Antibody Fv designs against holo-ACP synthase

The target is holo-ACP synthase from Elusimicrobia bacterium UBA7019.

Target sequence: MNIGIDIEEIKRFQKLLKDKNFIELVFSRDEIEYCSSKKKNAVQHFAVRFAGKEAVWKAINKSKKLVITDISFKNSVLGKPEVYIKGKKASYIDISFSHNKTTVVAVAVSSK

Starting Fv, numbered sequentially along each chain: VH: EVQLQQSGTVLARPGTSVKMSCKASGYDFEDKFMHWVKQRPGQGLEWIGSIIPLVGITNYKQKFKGKAKLTAVTSASTAYMEVNSLTNEDSAVYYCTREDSDIGFDYWGQGTLVTVSA VL: DIQMTQTTSSLSASLGDRVTIGCRASQDISNRLNWYQQKPDGAVRLLIYYVDKLQSGVPSRFSGSGSGTHFSLTISNLEQEDIGTYFCHQEDPRHSTFGSGTKLEIK

Nothing here rests on measurement; every structure and every effect on binding is predicted.

Round 1. Heavy-chain Phe33→Thr and Leu54→Val are assessed together. Verdict: a large predicted loss. In the reference, the best design so far, Phe33 lies against target Asn21, Phe22 and Leu25, while Leu54 touches target Arg12 and Leu16 and makes a backbone hydrogen bond to Arg12. The variant cannot be placed reliably on the target. Both swaps remove hydrophobic surface, but this round cannot apportion the damage.

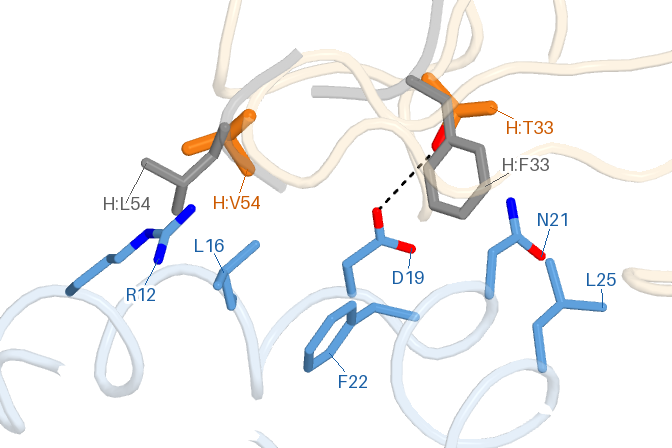
Heavy-chain Phe33→Thr and Leu54→Val near target Arg12, Leu16, Asn21, Phe22 and Leu25, with old side chains gray, new ones orange and target residues blue. Each close-up shows one of several predicted models, with close polar atoms joined by dashes; a bond that most other predictions lack is treated as absent in the text.

Round 2. Once heavy-chain Phe33→Thr is introduced alone, predicted binding is about unchanged. Threonine gives up target Phe22 and Leu25, keeps Asn21 and hydrogen-bonds to Asp19. Heavy-chain Val55 and Asn59 pick up the two abandoned residues, which may compensate. The starting design remains the reference, and round 1's loss points to Leu54→Val, at least alongside Thr33.

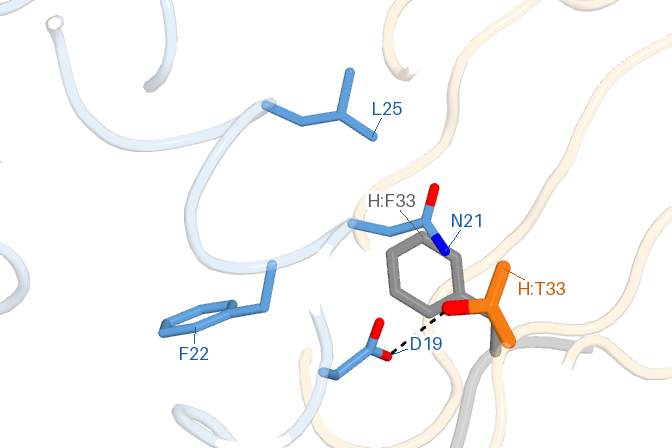
Heavy-chain Phe33→Thr with target Asp19, Asn21, Phe22 and Leu25.

Round 3. With heavy-chain Val55→Leu, affinity will probably stay about the same. Valine reaches only target Phe50, whereas leucine also meets Phe13, Leu16 and Phe22. This greasy patch on the target's helices evidently has room for a longer side chain, though the contacts do not explain why the extra reach earns nothing. The reference stands.

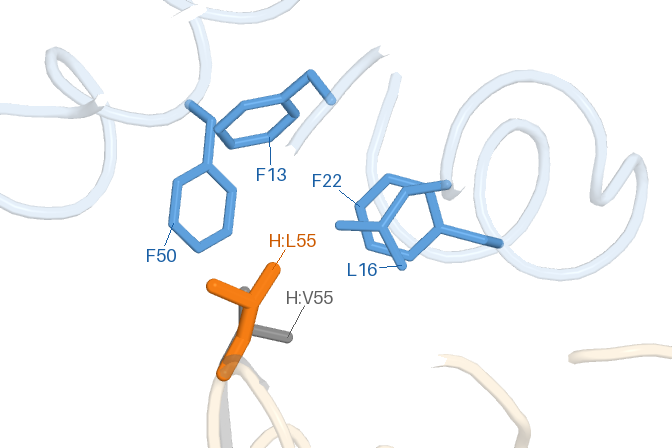
Heavy-chain Val55→Leu with target Phe13, Leu16, Phe22 and Phe50.

Round 4. Heavy-chain Asp31→Lys is assessed. Verdict: a large predicted loss. Asp31 rests against target Lys15 and forms a salt bridge with it, and the variant has no dependable binding mode. Replacing that attraction with two neighbouring positive charges is the likely cause.

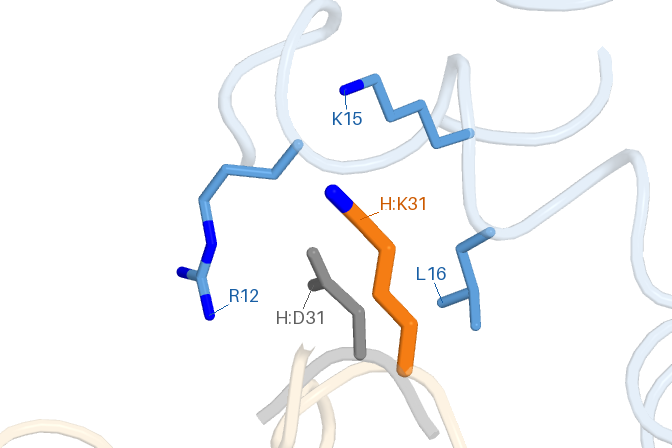
Heavy-chain Asp31→Lys with target Arg12, Lys15 and Leu16.

Round 5. Once light-chain Pro93→Tyr is introduced, the binder is expected to be much weaker. Pro93, in CDR-L3, sits against target Asn21; with tyrosine, the arrangement of the complex becomes uncertain. Proline is compact and restrains the backbone, so the swap may crowd the interface, loosen the loop, or both.

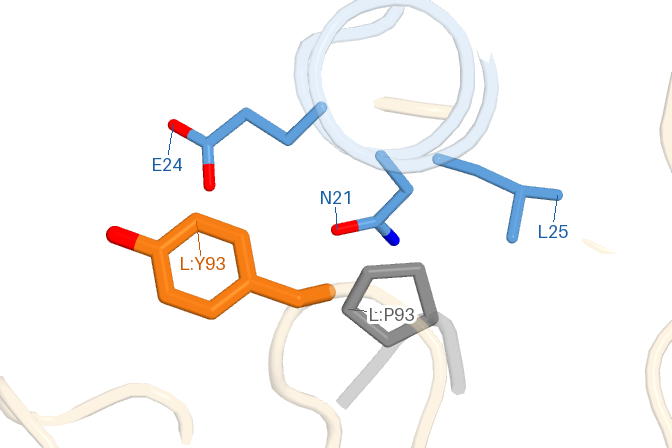
Light-chain Pro93→Tyr with target Asn21, Glu24 and Leu25.

Round 6. With heavy-chain Leu54→Ile and light-chain Pro93→Leu, predicted affinity falls sharply. Leu54's hold on target Arg12 and Leu16 and Pro93's contact with target Asn21 give way to an unresolved interface. Isoleucine, like valine, branches close to the backbone and may fit position 54 poorly, but losing the proline could equally account for the result.

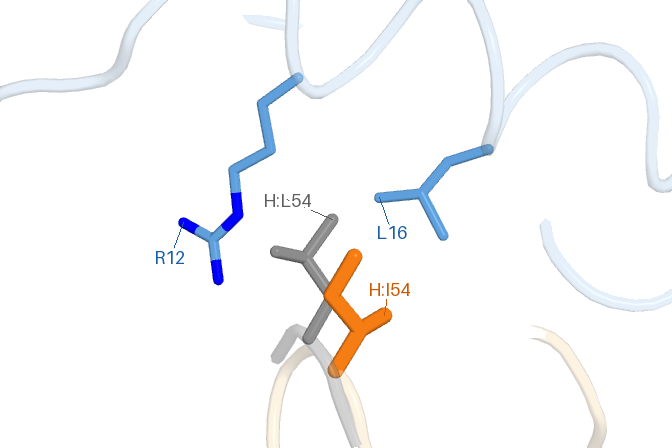
Heavy-chain Leu54→Ile with target Arg12 and Leu16.

Round 7. Heavy-chain Val55→Phe and Ile57→Leu are assessed together. Verdict: a predicted gain. Both old side chains touch only target Phe50. Now Phe55 spans target Phe13, Leu16, Phe22 and Phe50, and Leu57 moves to target Ile68, although heavy-chain Leu54 loses touch with target Leu16. An aromatic ring plausibly suits this phenylalanine-rich patch. However, leucine reaches the same residues in round 3, so the benefit could come from the ring, from Leu57 or from both. The pair enters the reference.

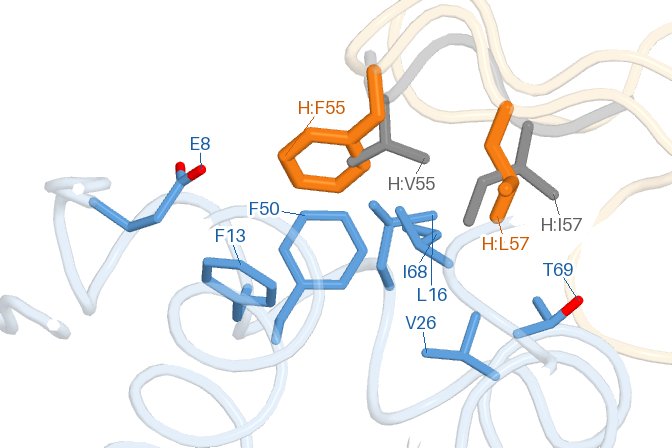
Heavy-chain Val55→Phe and Ile57→Leu with target Phe13, Leu16, Phe50 and Ile68.

Round 8. Once heavy-chain Asp31→Asn and Glu99→Leu are introduced, the binder is predicted to be tighter. Asn31 stays against target Lys15, giving up the salt bridge and a contact with target Leu16. Leu99, in CDR-H3, still touches target Asn21 but lacks glutamate's hydrogen bond to it, and no longer holds a negative charge near target Asp19. Heavy-chain Ser101 gains hydrogen bonds to Asp19 and Asn21, and heavy-chain Leu54 regains Leu16. Relief of charge repulsion is a plausible explanation, though neither swap is isolated. Both are carried forward.

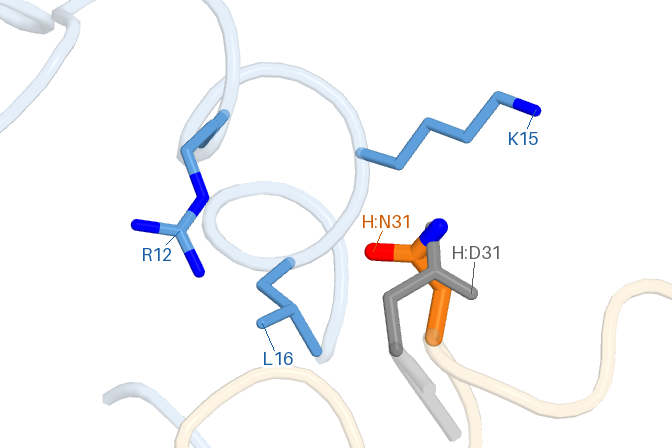
Heavy-chain Asp31→Asn with target Arg12, Lys15 and Leu16.

Round 9. With heavy-chain Phe55→Leu and Ser101→Thr, affinity will probably decrease. Leucine keeps the hydrophobic patch but misses target Arg12, which Phe55 reaches in the current reference. Thr101 preserves the hydrogen bonds to target Asp19 and Asn21, shifts its packing from Asn21 to Asp19 and adds a backbone hydrogen bond with target Lys20. The smaller side chain at 55 is a reasonable suspect, but threonine is not cleared. Neither is kept.

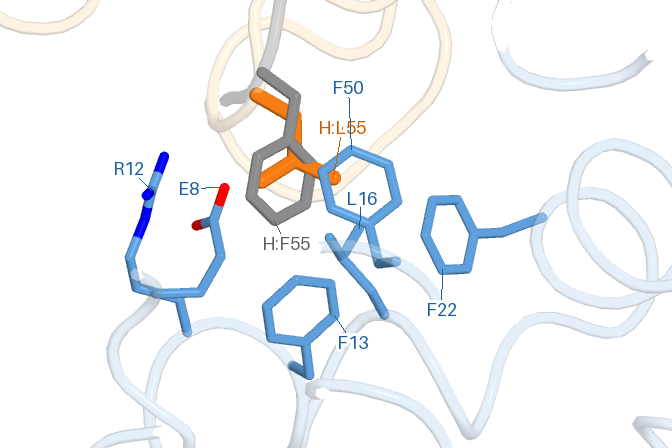
Heavy-chain Phe55→Leu with target Arg12, Phe13, Leu16, Phe22 and Phe50.

Round 10. Heavy-chain Asn31→Phe is assessed. Verdict: a large predicted loss. The ring touches target Lys15 just as asparagine does, but contacts vanish elsewhere: heavy-chain Phe55 leaves target Arg12, and heavy-chain Ser101 loses its hydrogen bonds to target Asp19 and Asn21. Phenylalanine may shift how the Fv sits, so that the cost appears in other loops.

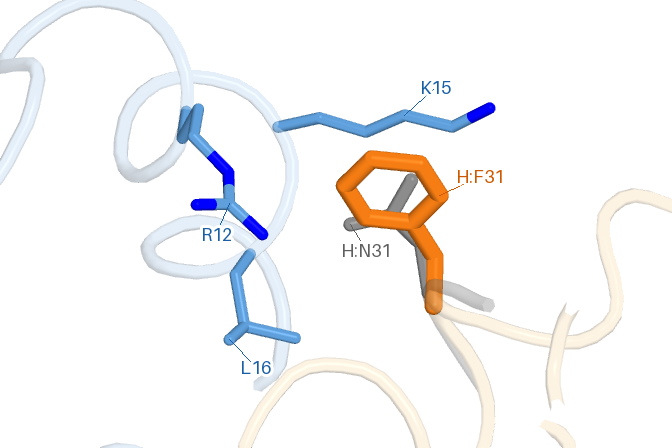
Heavy-chain Asn31→Phe with target Arg12, Lys15 and Leu16.

Round 11. Once heavy-chain Gly56→Asp is introduced, modelled binding becomes tighter. Neither residue makes a lasting contact with the target, so the contacts do not explain the gain. An effect on the shape of CDR-H2, between Phe55 and Leu57, is conceivable but speculative. Asp56 joins the reference.

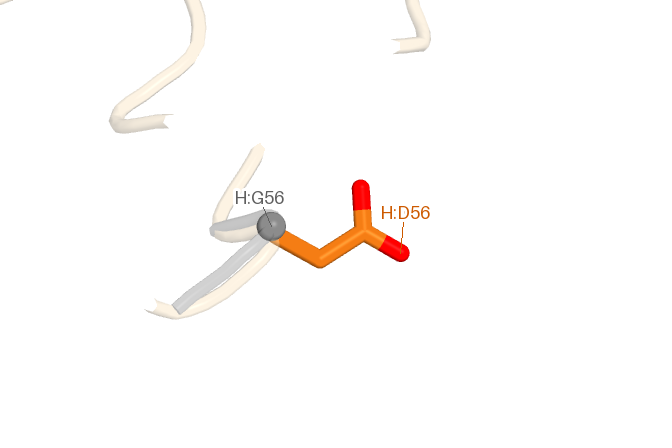
Heavy-chain Gly56→Asp, with no target residue close enough to be drawn.

Round 12. With heavy-chain Leu99→Phe, affinity is expected to drop steeply. Leucine nestles against target Asn21, whereas the phenylalanine variant finds no trustworthy placement. Several binder residues converge on Asn21, and a rigid ring may need more room than either leucine or glutamate. Leu99 stays.

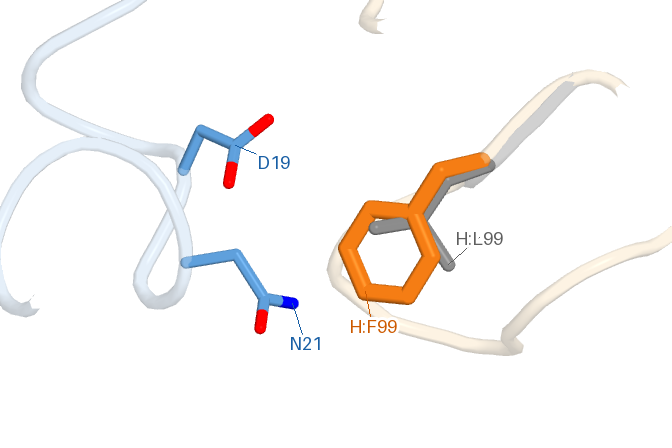
Heavy-chain Leu99→Phe, laid onto the earlier design's pose, with target Asp19 and Asn21.

Round 13. Heavy-chain Ile52→Trp and Asn59→Phe are assessed together. Verdict: a large predicted loss. In the reference, Ile52 meets target Leu16 and Asn59 meets target Leu25; the variant's position on the target is uncertain. Although both partners are hydrophobic, bulky rings may overfill spaces that are already occupied. Either swap could be responsible.

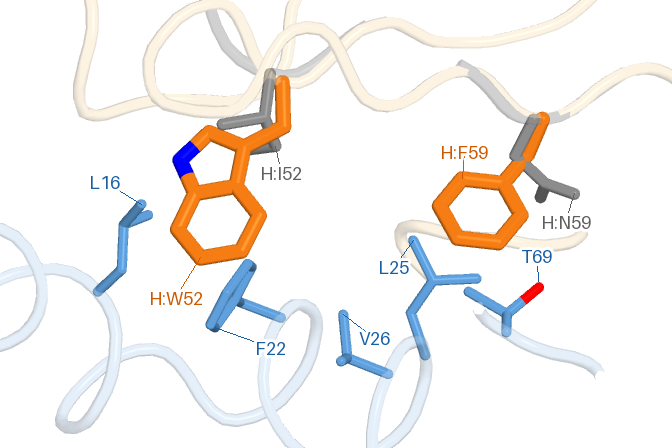
Heavy-chain Ile52→Trp and Asn59→Phe, laid onto the earlier design's pose, with target Leu16, Phe22 and Leu25.

Round 14. Once heavy-chain Leu54→Tyr and Phe55→Leu are introduced, predicted binding is much weaker. The original pair covers target Arg12 and the hydrophobic patch, and no credible complex emerges without it. Leu55 allows a defined interface in rounds 3 and 9, so suspicion falls mainly on Tyr54. Smaller, isomeric and larger replacements for Leu54 all fare badly, suggesting a need for leucine's shape, though each comes with a second swap.

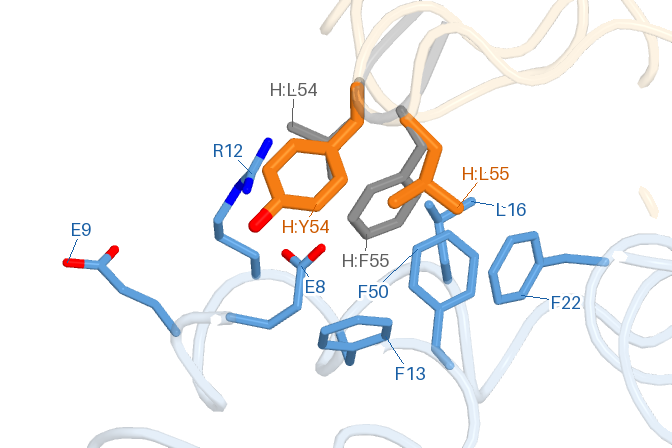
Heavy-chain Leu54→Tyr and Phe55→Leu, laid onto the earlier design's pose, with target Arg12, Phe13, Leu16, Phe22 and Phe50.

Round 15. With heavy-chain Phe33→Gln and light-chain Arg94→Ala, affinity will probably decrease greatly. Phe33 covers target Asn21, Phe22 and Leu25, while Arg94 lies along Leu25 and hydrogen-bonds to its backbone. The variant cannot be positioned with any certainty. Alanine cannot match arginine's reach, and an earlier design tolerates Thr33, so Arg94 may matter more; glutamine, however, is untested alone.

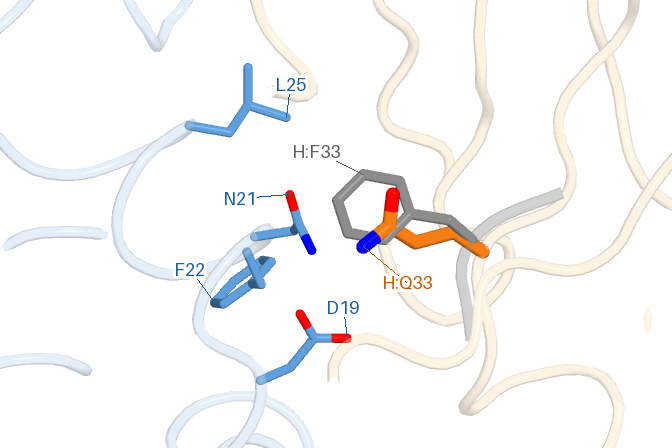
Heavy-chain Phe33→Gln, laid onto the earlier design's pose, with target Asp19, Asn21, Phe22 and Leu25.

Round 16. Heavy-chain Asn31→Tyr and Phe55→Leu are assessed together. Verdict: a predicted loss. Tyr31 keeps target Lys15 and adds target Leu16, while Leu55 again falls short of target Arg12. Either swap could carry the cost. The loss is milder than with Phe31, so bulk alone is unlikely to explain the behaviour of position 31. The reference is unchanged.

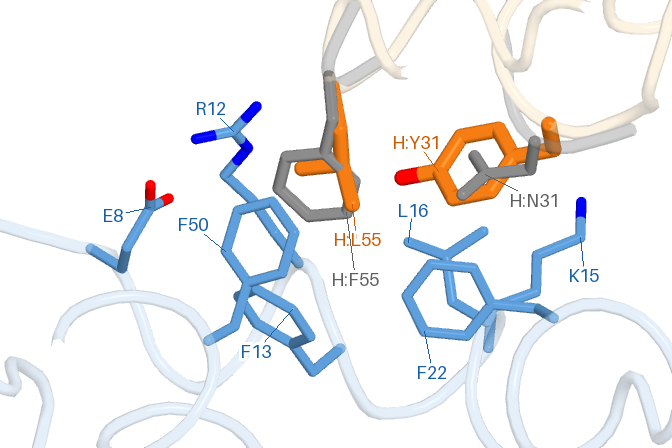
Heavy-chain Asn31→Tyr and Phe55→Leu with target Arg12, Phe13, Lys15, Leu16, Phe22 and Phe50.

The best design is the round 11 reference, which carries heavy-chain Asp31→Asn, Val55→Phe, Gly56→Asp, Ile57→Leu and Glu99→Leu with the light chain unchanged. It is predicted to bind far better than the starting design, through a confidently modelled interface.

Final Fv: VH: EVQLQQSGTVLARPGTSVKMSCKASGYDFENKFMHWVKQRPGQGLEWIGSIIPLFDLTNYKQKFKGKAKLTAVTSASTAYMEVNSLTNEDSAVYYCTRLDSDIGFDYWGQGTLVTVSA VL: DIQMTQTTSSLSASLGDRVTIGCRASQDISNRLNWYQQKPDGAVRLLIYYVDKLQSGVPSRFSGSGSGTHFSLTISNLEQEDIGTYFCHQEDPRHSTFGSGTKLEIK

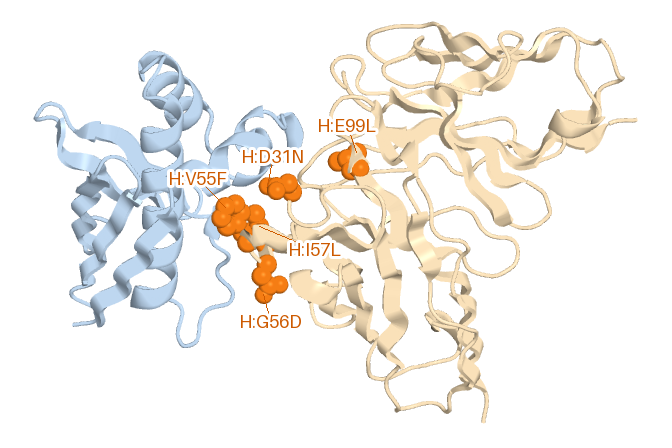
The whole final complex, with the target pale blue, the binder pale orange and side chains that differ from the start as orange spheres.

On the target's hydrophobic surface of Phe13, Leu16, Phe22, Phe50 and Ile68, the predictions favor a fitted set of nonpolar heavy-chain residues: Ile52, Leu54, Phe55 and Leu57. Leu54 and Phe55 also engage target Arg12, and Asp56 helps without a steady contact. Beside target Lys15, they favor a small polar or acidic residue at heavy-chain 31, with heavy-chain Asp28 supplying a salt bridge.

Around target Asp19 and Asn21, the favored arrangement is an uncharged, medium-sized residue at heavy-chain 99 among hydrogen-bonding partners: heavy-chain Ser101 and light-chain Arg32 and Glu91. Light-chain Pro93 and Arg94 cover target Leu25 together with heavy-chain Phe33, where threonine is tolerated in the starting design.

The predictions disfavor lysine or phenylalanine at heavy-chain 31, phenylalanine at heavy-chain 99 and replacement of light-chain Pro93. On evidence from paired swaps, they also caution against changing heavy-chain Leu54, shrinking heavy-chain Phe55, placing large rings at heavy-chain 52 and 59, or truncating light-chain Arg94.